# Nanobody edits against a HicB family protein from Peribacillus deserti

Target sequence: MGGEQMPFYQFYALVEPREDAFFVKFPDIKSCFAEGKTRTEAVTLAEDTLGAYLSFCEDERTEIPEPSSESDIEVIQGTSLVQVQVNTDQYKGRTP

Starting nanobody, numbered sequentially along the chain: QVQLQESGGGLVQPGGSLRLSCAASGSTISDYSMGWYRQDPGKGRELVALIDEYYVIRYAGSVKGRFTISRDNAKNTVYLEMSSLKPEDTAVYYCNAKRLDDSGRLLDFWGQGTQVTVSS

In silico complex, binder last:
């Protein structure tokens, strides 16, 4: 497998239940967040947002933050932590 | 902080086109993720299209290929170009602006909506 050319990133996201939705945000990347009617939908949309953002950073040579470790992230009551993995090659060609 | 005003709705025949505009005031939209949502009669509000501050775009599957979202930060305005309209596109369309503040809290602003009706 030629995995060396597959730019993979992993960032933790916080999942916050809301009245009729789930909100997902990335502590390390404030511009990346999503909302969905189910937890799975919200996380999927957050993954897409993260992938598109990181692809934009690669294209523009913008600095990408280092992901925080699980222990560095405060998880308050009612929220949960999920690790989101993206391959930015899947997002190439999107408008910045 | 941000006020949003939609316009461009109306009555149109199936197959027709409309252009919705969302003029923002009170703050620039350059730092906001902007979106269009719609509420069908008798249903909850659903996502139609999103365009974030980096111009990354997402569409609901039901409108992909027919609708185009765009933003003009200099005019503080977001657009939704709708074509090949179907009766099932009938809804009130809402403009939305979202961002996270420095504390990670969601700032979430909505317009009052504009009616789109697709009928023979």
């Amino acid at each position: 497998m030629g995995g060396e050319q597959m730019p993979f990133y992993q960032f933790y996201a916080l999942v916050e239940p809301r009245e009729d939705a789930f909100f997902v945000k990335f502590p390390d990347i404030k511009s990346c967040f999503a909302e969905g009617k189910t937890r799975t939908e919200a996380v999927t949309l957050a993954e897409d947002t993260l992938g598109a953002y990181l692809s934009f950073c690669e294209d523009e040579r913008t600095e990408i933050p280092e992901p925080s470790s699980e222990s560095d992230i405060e998880v308050i009551q009612g929220t949960s932590l999920v690790q989101v993995q993206v391959n930015t090659d899947q997002y190439k060609g999107r408008t910045p | 902080q941000v006020q949003l005003q939609e316009s461009g709705g109306g009555l149109v025949q199936p197959g027709g086109s409309l252009r919705l505009s969302c003029a923002a005031s009170g703050s620039t939209i350059s730092d906001y993720s902007m979106g269009w949502y719609r509420q069908d009669p008798g249903k909850g509000r659903e996502l139609v299209a999103l365009i974030d501050e980096y111009y990354v775009i997402r569409y609901a599957g039901s409108v992909k290929g027919r609708f185009t979202i765009s933003r003009d930060n200099a005019k503080n305005t977001v657009y939704l170009e709708m074509s090949s309209l179907k009766p099932e596109d009938t809804a009130v369309y809402y403009c939305n602006a979202k961002r996270l503040d420095d504390s990670g809290r969601l700032l979430d602003f909505w317009g009052q909506g504009t009616q789109v009706t697709v009928s023979s």

All structures and outcomes came from computational prediction, not measurement, and real binding may differ.

## Step 1. S33V

Valine replaced the binder's CDR1 residue Ser33, which lay against target Phe33. Weaker binding was computed, so the starting design remained the template. The nanobody adopted a different pose, with Val33 against target Thr40 and Glu41, suggesting that a larger, branched side chain fitted the original site poorly.

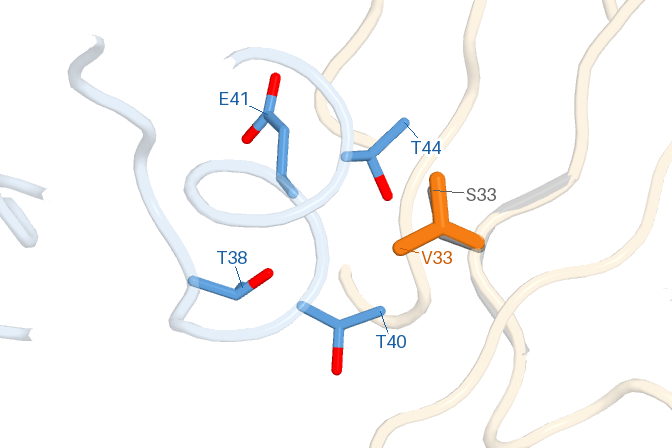
S33V near target Thr40 and Glu41, with the old binder laid onto the new pose (old side chain gray, new orange, target residues blue). Each close-up shows one of several predicted models, with close polar atoms joined by dashes; the discussion ignores those that don't recur across predictions.

## Step 2. Y54F and G104F

Phenylalanine replaced both CDR2 Tyr54, which touched target Ser31, Tyr53 and Phe56, and CDR3 Gly104, whose backbone hydrogen-bonded to target Lys25. The pair appeared to improve predicted binding and entered the template.

Phe54 kept the tyrosine's contacts, while Phe104 retained the backbone bond and reached target Pro27 and Lys30. Binder Glu53 gained a hydrogen bond to target Ser31, and binder Asp102 and Asp108 formed salt bridges with target Lys30 and Arg18, respectively. The added ring may have buried more nonpolar surface, but neither edit was tested alone.

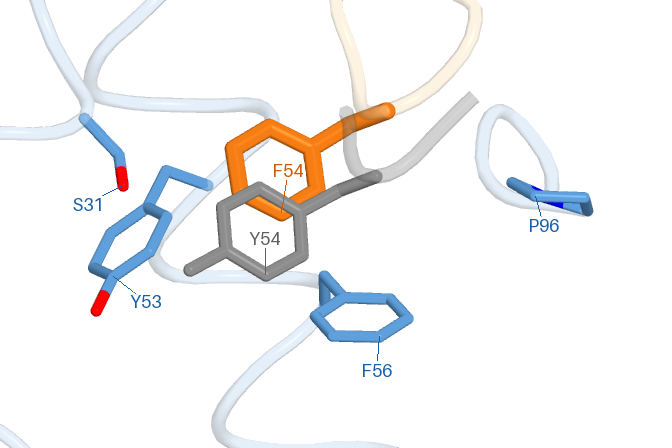
Y54F beside target Ser31, Tyr53, Phe56 and Pro96.

## Step 3. L106M

CDR3 Leu106, which rested against target Phe23, became methionine. Per the model, this probably impaired recognition greatly, and the template was retained. Met106 touched target Phe23 and Phe33, but losses elsewhere included the salt bridge from binder Lys98 to target Glu35. The longer, more flexible chain may have unsettled its neighbors.

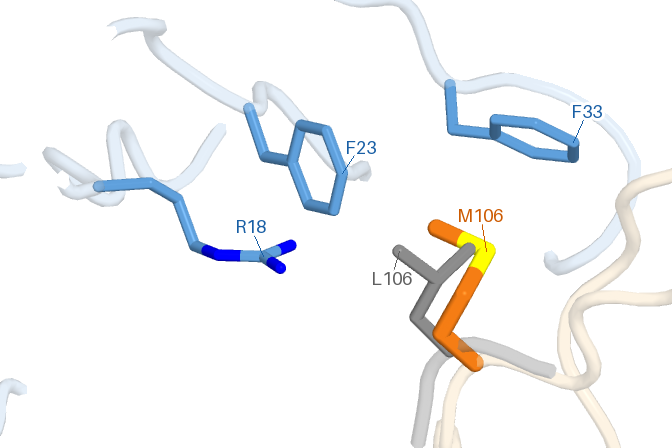
L106M with target Arg18, Phe23 and Phe33.

## Step 4. L100Q

Glutamine replaced CDR3 Leu100, which sat among target Phe23, Lys25, Lys30 and Phe33. The variant's predicted affinity probably sank far below the template's, and the edit was dropped. Gln100 still met both aromatic rings but neither lysine, and CDR2 contacts shifted. In this template, a polar amide may have been a poor substitute for leucine's nonpolar tip.

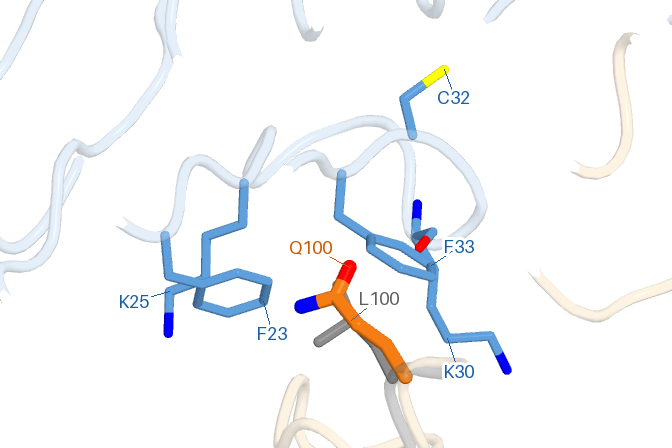
L100Q among target Phe23, Lys25, Lys30 and Phe33.

## Step 5. L100F and L106M

Binder Leu100, lying among the same target residues, became phenylalanine, while binder Leu106, against target Phe23, became methionine. The modelled complex bound far less tightly than the template's, and neither edit was kept. The nanobody could not be placed reliably. Crowding was possible, but L106M had already been damaging alone, leaving the ring's effect unresolved.

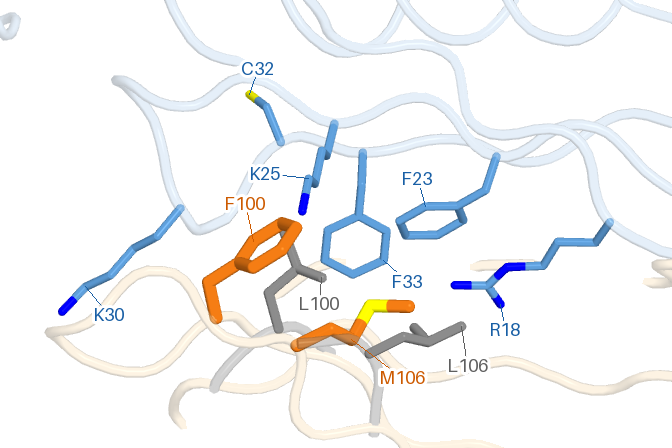
L100F and L106M near target Arg18, Phe23, Lys30 and Phe33.

## Step 6. L100H

Histidine took the place of binder Leu100, which contacted target Phe23, Lys25, Lys30 and Phe33. The model expected binding to fall sharply, so leucine stayed. No dependable pose emerged from which to read contacts. A rigid, polar ring may have been unable to adapt to the space that leucine filled.

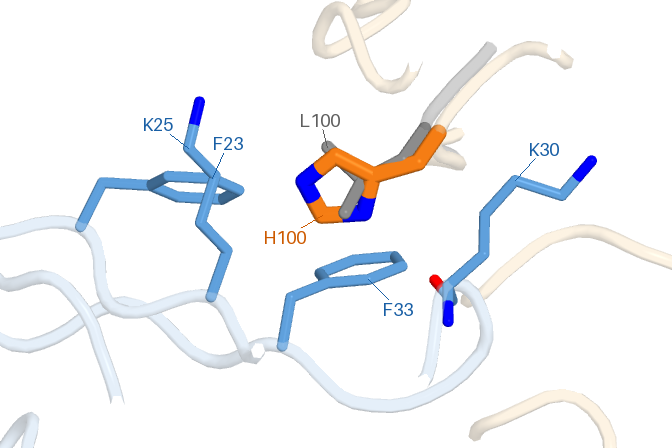
L100H laid onto the earlier pose, with target Phe23, Lys25, Lys30 and Phe33.

## Step 7. L106W

Binder Leu106, adjoining target Phe23, was changed to tryptophan. Much weaker binding was computed, and the template stood. The variant's placement was uncertain. Together with L106M, this suggested that the site preferred leucine's compact shape to a longer or bulkier hydrophobic group.

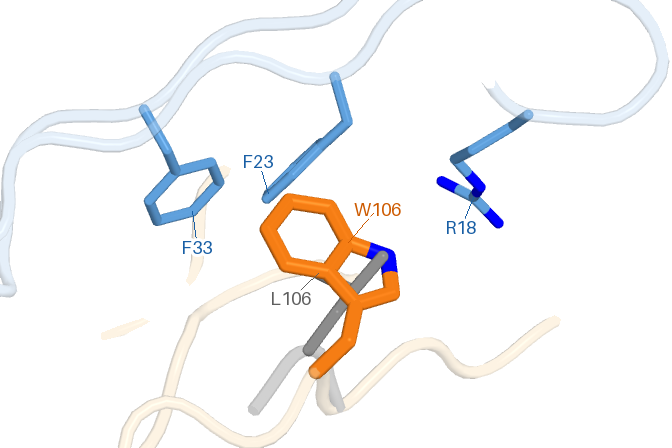
L106W laid onto the earlier pose, with target Arg18, Phe23 and Phe33.

## Step 8. E53P

Proline replaced CDR2 Glu53, which hydrogen-bonded to target Ser31. The edit appeared to improve modelled binding and was carried forward.

Pro53 made no consistent contact with the target. However, binder Asp52 gained a hydrogen bond to target Thr49, binder Phe54 reached target Ala52, and binder Val56 moved from target Ala52 to Asp48. Binder Asp108 lost its salt bridge to target Arg18. Proline restricts the backbone and may have steadied CDR2 against the target helix. The same shifts had accompanied L100Q, so they alone did not explain the gain.

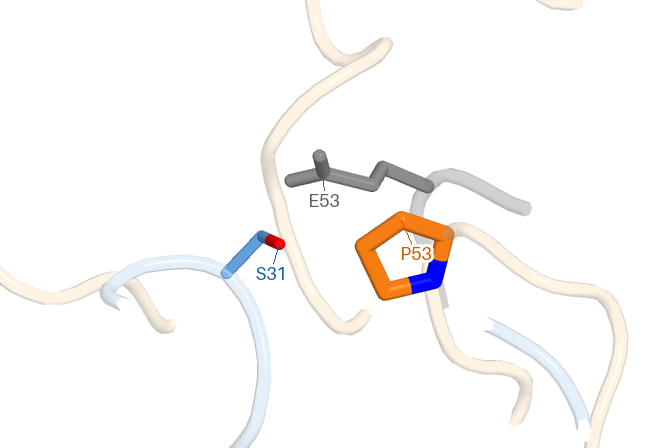
E53P beside target Ser31.

## Step 9. L100D

Binder Leu100, still among target Phe23, Lys25, Lys30 and Phe33, became aspartate. Per the model, this probably impaired recognition severely, and it was discarded. No trustworthy pose was obtained. Although the lysines offered opposite charges, stripping water from a short carboxylate beside the aromatic rings was probably too costly.

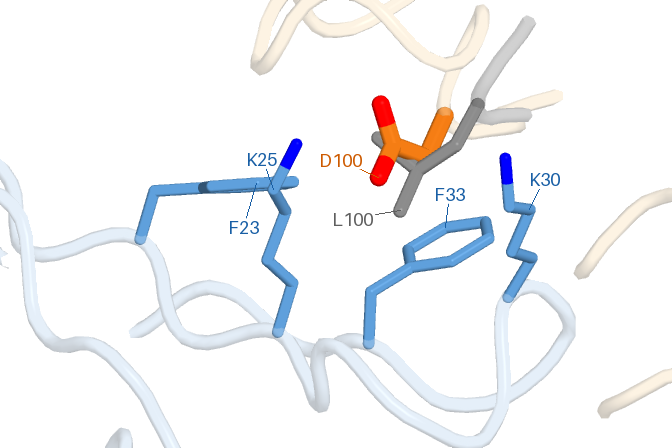
L100D with target Phe23, Lys25, Lys30 and Phe33.

## Step 10. S33I

Isoleucine replaced binder Ser33, next to target Phe33. Predicted affinity probably dropped below the template's, so serine was retained. Ile33 still touched that ring, but binder Lys98 no longer did. Binder Phe54 also left target Phe56, and binder Arg58 lost a hydrogen bond to the backbone of target Glu35. As with valine, added bulk seemed to displace other contacts.

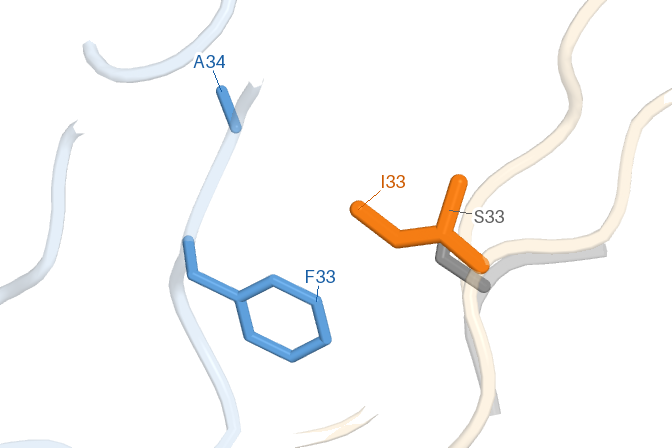
S33I beside target Phe33 and Ala34.

## Step 11. D52N

CDR2 Asp52, hydrogen-bonded to target Thr49, became asparagine. The complex was predicted to bind more tightly, and this variant became the template.

Asn52 kept the hydrogen bond. Binder Leu50 now touched target Leu45, and binder Phe54 gained target Thr49 while losing Phe56. Binder Arg58 exchanged its links to target Glu35 and Glu41 for a salt bridge with Asp48. Removing a negative charge near that acidic residue may have let CDR2 settle more favorably along the helix.

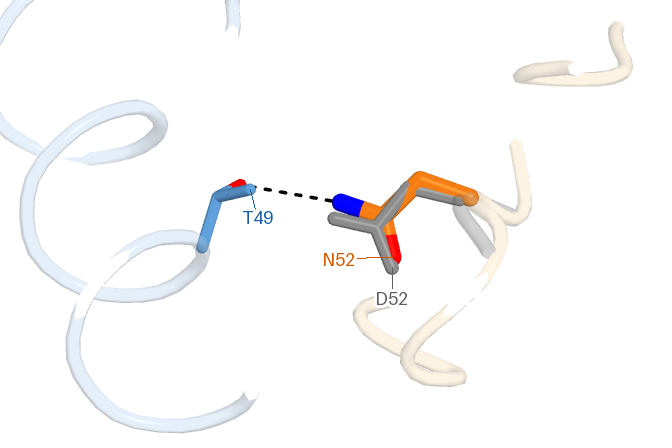
D52N beside target Thr49.

## Step 12. L100M

Methionine replaced binder Leu100, which now contacted target Phe23, Lys30 and Phe33. The model expected binding to hold roughly steady, and the template was unchanged. Met100 kept those partners. Binder Leu106 gained target Phe33, while binder Phe104 lost its backbone bond to target Lys25. A flexible, nonpolar chain of similar volume could apparently fill leucine's space.

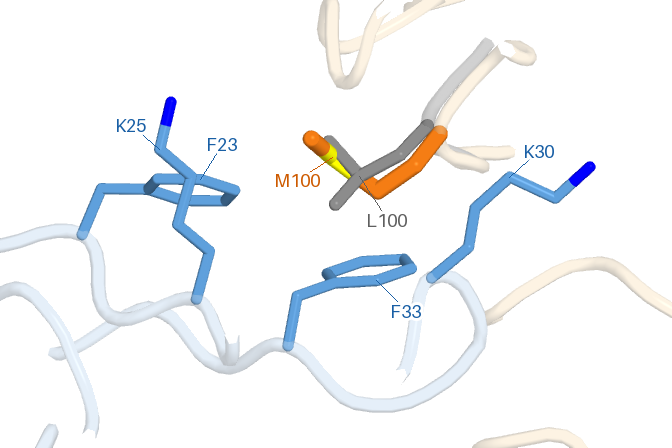
L100M among target Phe23, Lys25, Lys30 and Phe33.

## Step 13. S33R and L100V

Binder Ser33, against target Phe33, became arginine, and binder Leu100, against target Phe23, Lys30 and Phe33, became valine. Far weaker binding was computed, and both edits were dropped. Arg33 kept its contact and added a salt bridge to target Glu35, but Val100 reached only Phe33, and binder Leu50 left target Leu45. Valine's short reach, arginine's bulk or both may have outweighed the new charge pair.

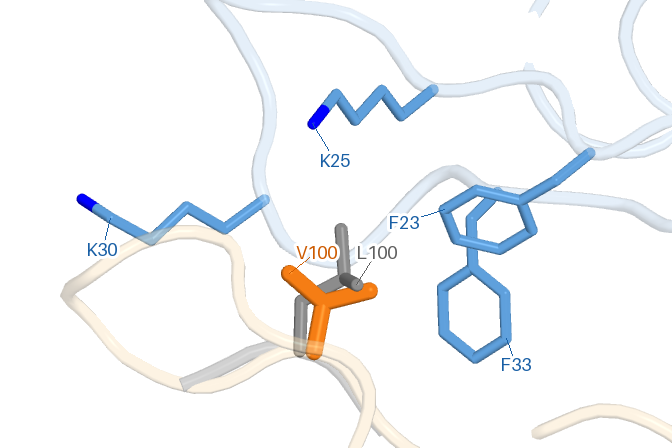
L100V with target Phe23, Lys25, Lys30 and Phe33.

## Step 14. R58N and D101Y

Asparagine replaced CDR2 Arg58, which touched target Leu45 and paired with Asp48, and tyrosine replaced CDR3 Asp101, which grazed target Lys30. The edits appeared to impair predicted binding greatly and were not kept.

Asn58 retained Leu45 without the salt bridge, and Tyr101 remained peripheral. New hydrogen bonds reached target Glu35 and Lys25, but binder Asp102 lost its salt bridge to Lys30, and CDR2 lost some helix contacts. Weakened charge pairing was a plausible cause, though the edits could not be separated.

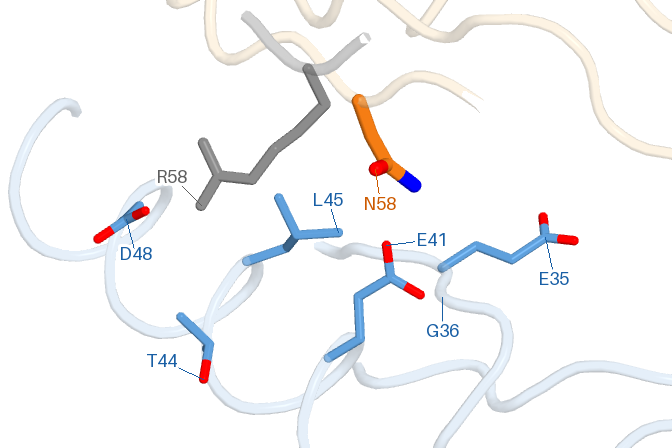
R58N near target Glu35, Glu41, Leu45 and Asp48.

## Step 15. D102E

CDR3 Asp102, salt-bridged to target Lys30, was lengthened to glutamate. Per the model, this probably left recognition intact, and the template kept aspartate. Glu102 formed the same bridge, suggesting that charge mattered more here than exact length.

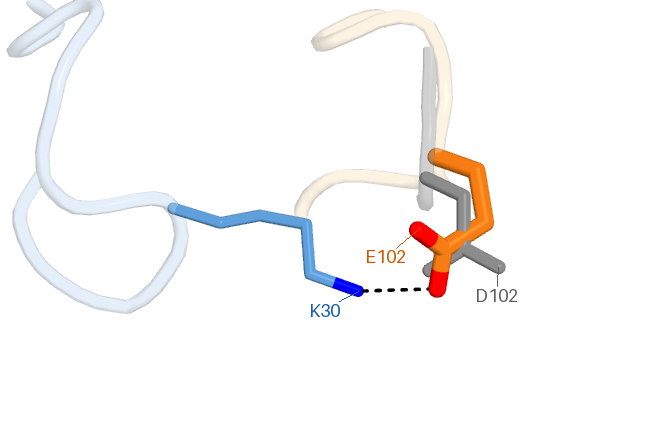
D102E beside target Lys30.

## Step 16. L100Q

Glutamine again replaced binder Leu100, which touched target Phe23, Lys30 and Phe33, this time in a template carrying Pro53 and Asn52. Predicted affinity probably stayed about level, and leucine was retained.

Gln100 touched only the rings, binder Leu106 gained target Phe33, and binder Phe104 lost its bond to target Lys25. Glutamine's own contacts matched those in step 4 and did not explain the milder result. A better-seated CDR2 may have made this position more forgiving.

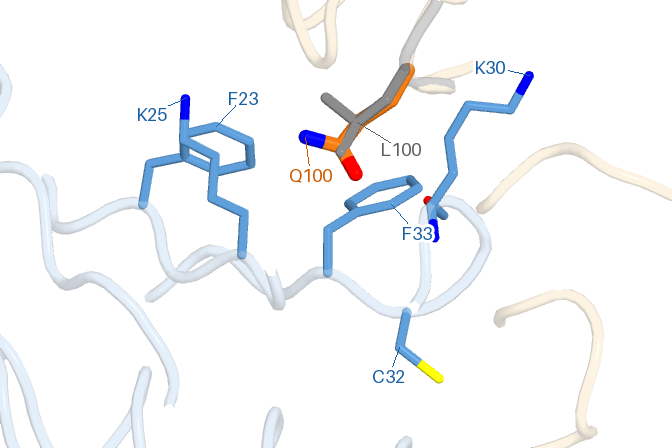
L100Q with target Phe23, Lys25, Lys30, Cys32 and Phe33.

## Step 17. T28S

CDR1 Thr28, which had no lasting contact with the target, became serine. The modelled complex bound about as tightly as before, and the template stood. Ser28 likewise stayed off the target, so the missing methyl group probably mattered little.

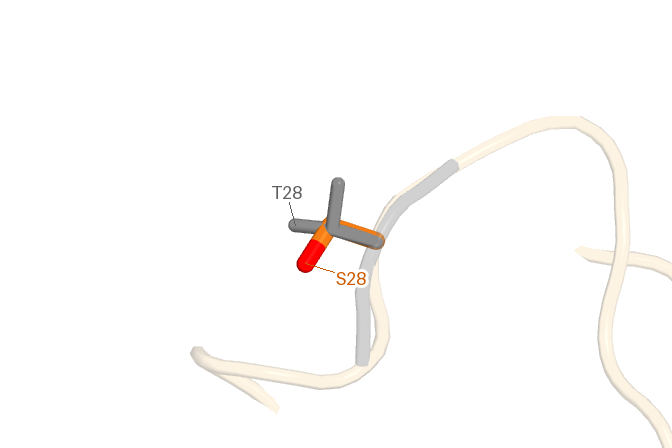
T28S, with no target residue near enough to be drawn.

## Step 18. L50I

CDR2 Leu50, resting against target Leu45, was changed to isoleucine. The model expected binding to fall, and the edit was discarded. Ile50 lost that contact, and binder Arg58 switched its salt bridge from target Asp48 to Glu41. Branching closer to the backbone probably left the side chain less able to reach the helix.

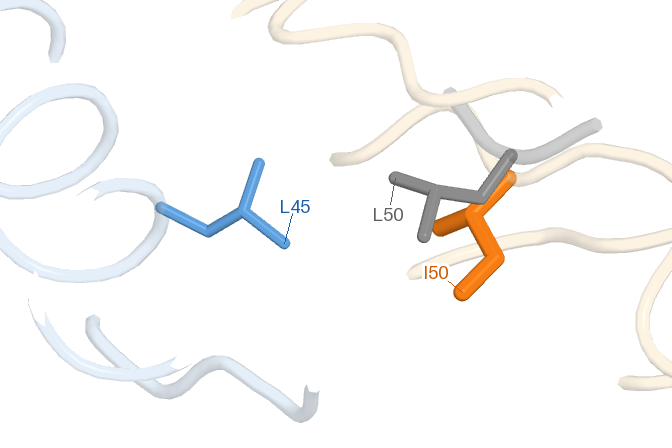
L50I beside target Leu45.

## Step 19. F54Y and R99I

Binder Phe54, against target Ser31, Thr49, Ala52 and Tyr53, reverted to tyrosine, while CDR3 Arg99, which brushed target Phe33, became isoleucine. Essentially unaltered binding was computed, and the template was kept.

Tyr54 gained a hydrogen bond to Ser31 but lost Thr49, and Ile99 stayed marginal. Binder Phe104 and Leu106 added contacts with target Lys25 and Phe33, respectively. Gains and losses may have balanced, with either ring acceptable at binder position 54.

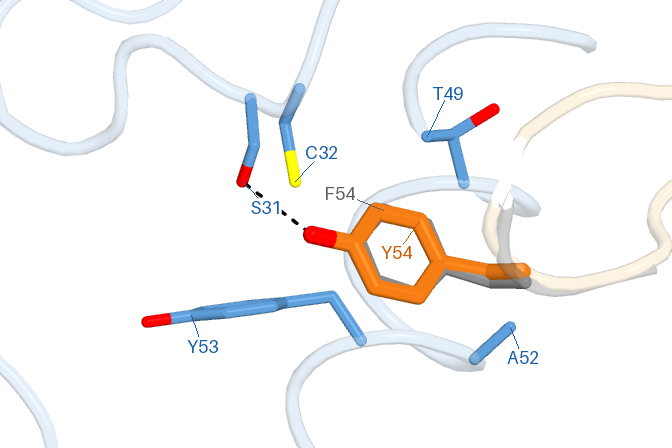
F54Y among target Ser31, Thr49, Ala52 and Tyr53.

## Final design and target preferences

The best design carried D52N, E53P, Y54F and G104F. It was predicted to bind far better than the starting nanobody, with a confidently modelled interface.

Final sequence: QVQLQESGGGLVQPGGSLRLSCAASGSTISDYSMGWYRQDPGKGRELVALINPFYVIRYAGSVKGRFTISRDNAKNTVYLEMSSLKPEDTAVYYCNAKRLDDSFRLLDFWGQGTQVTVSS

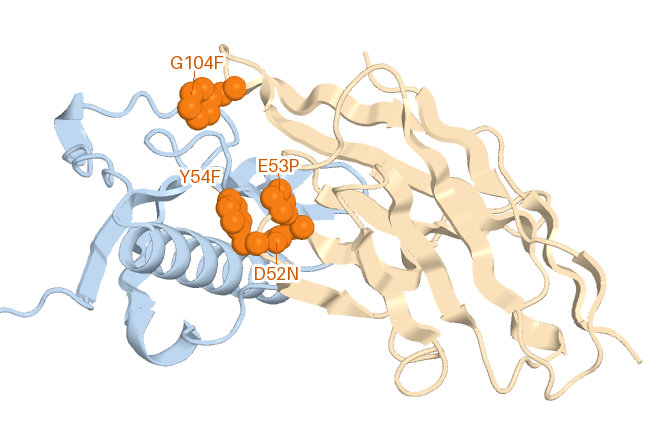
The final complex, with the target pale blue, the binder pale orange and the side chains changed from the start as orange spheres.

Along the target helix, the predictions favored binder Leu50 against Leu45, a neutral Asn52 hydrogen-bonded to Thr49, and proline at position 53, possibly as a loop constraint. An aromatic ring at binder position 54 covered target Ser31, Thr49, Ala52 and Tyr53, while positively charged binder Arg58 paired with target Asp48.

Around target Phe23 and Phe33, they favored a small Ser33 and medium-sized nonpolar side chains at binder positions 100 and 106. Leucine suited both, and methionine served only at 100. Target Lys30 was met by an acidic residue at binder position 102 and by binder Phe104, which also covered target Pro27 and Ile29 and bonded to Lys25 through its backbone.

The predictions disfavored valine or isoleucine at binder position 33, isoleucine at 50, histidine or aspartate at 100, and methionine or tryptophan at 106. Glutamine at 100 was tolerated only after E53P and D52N, making leucine the safer choice.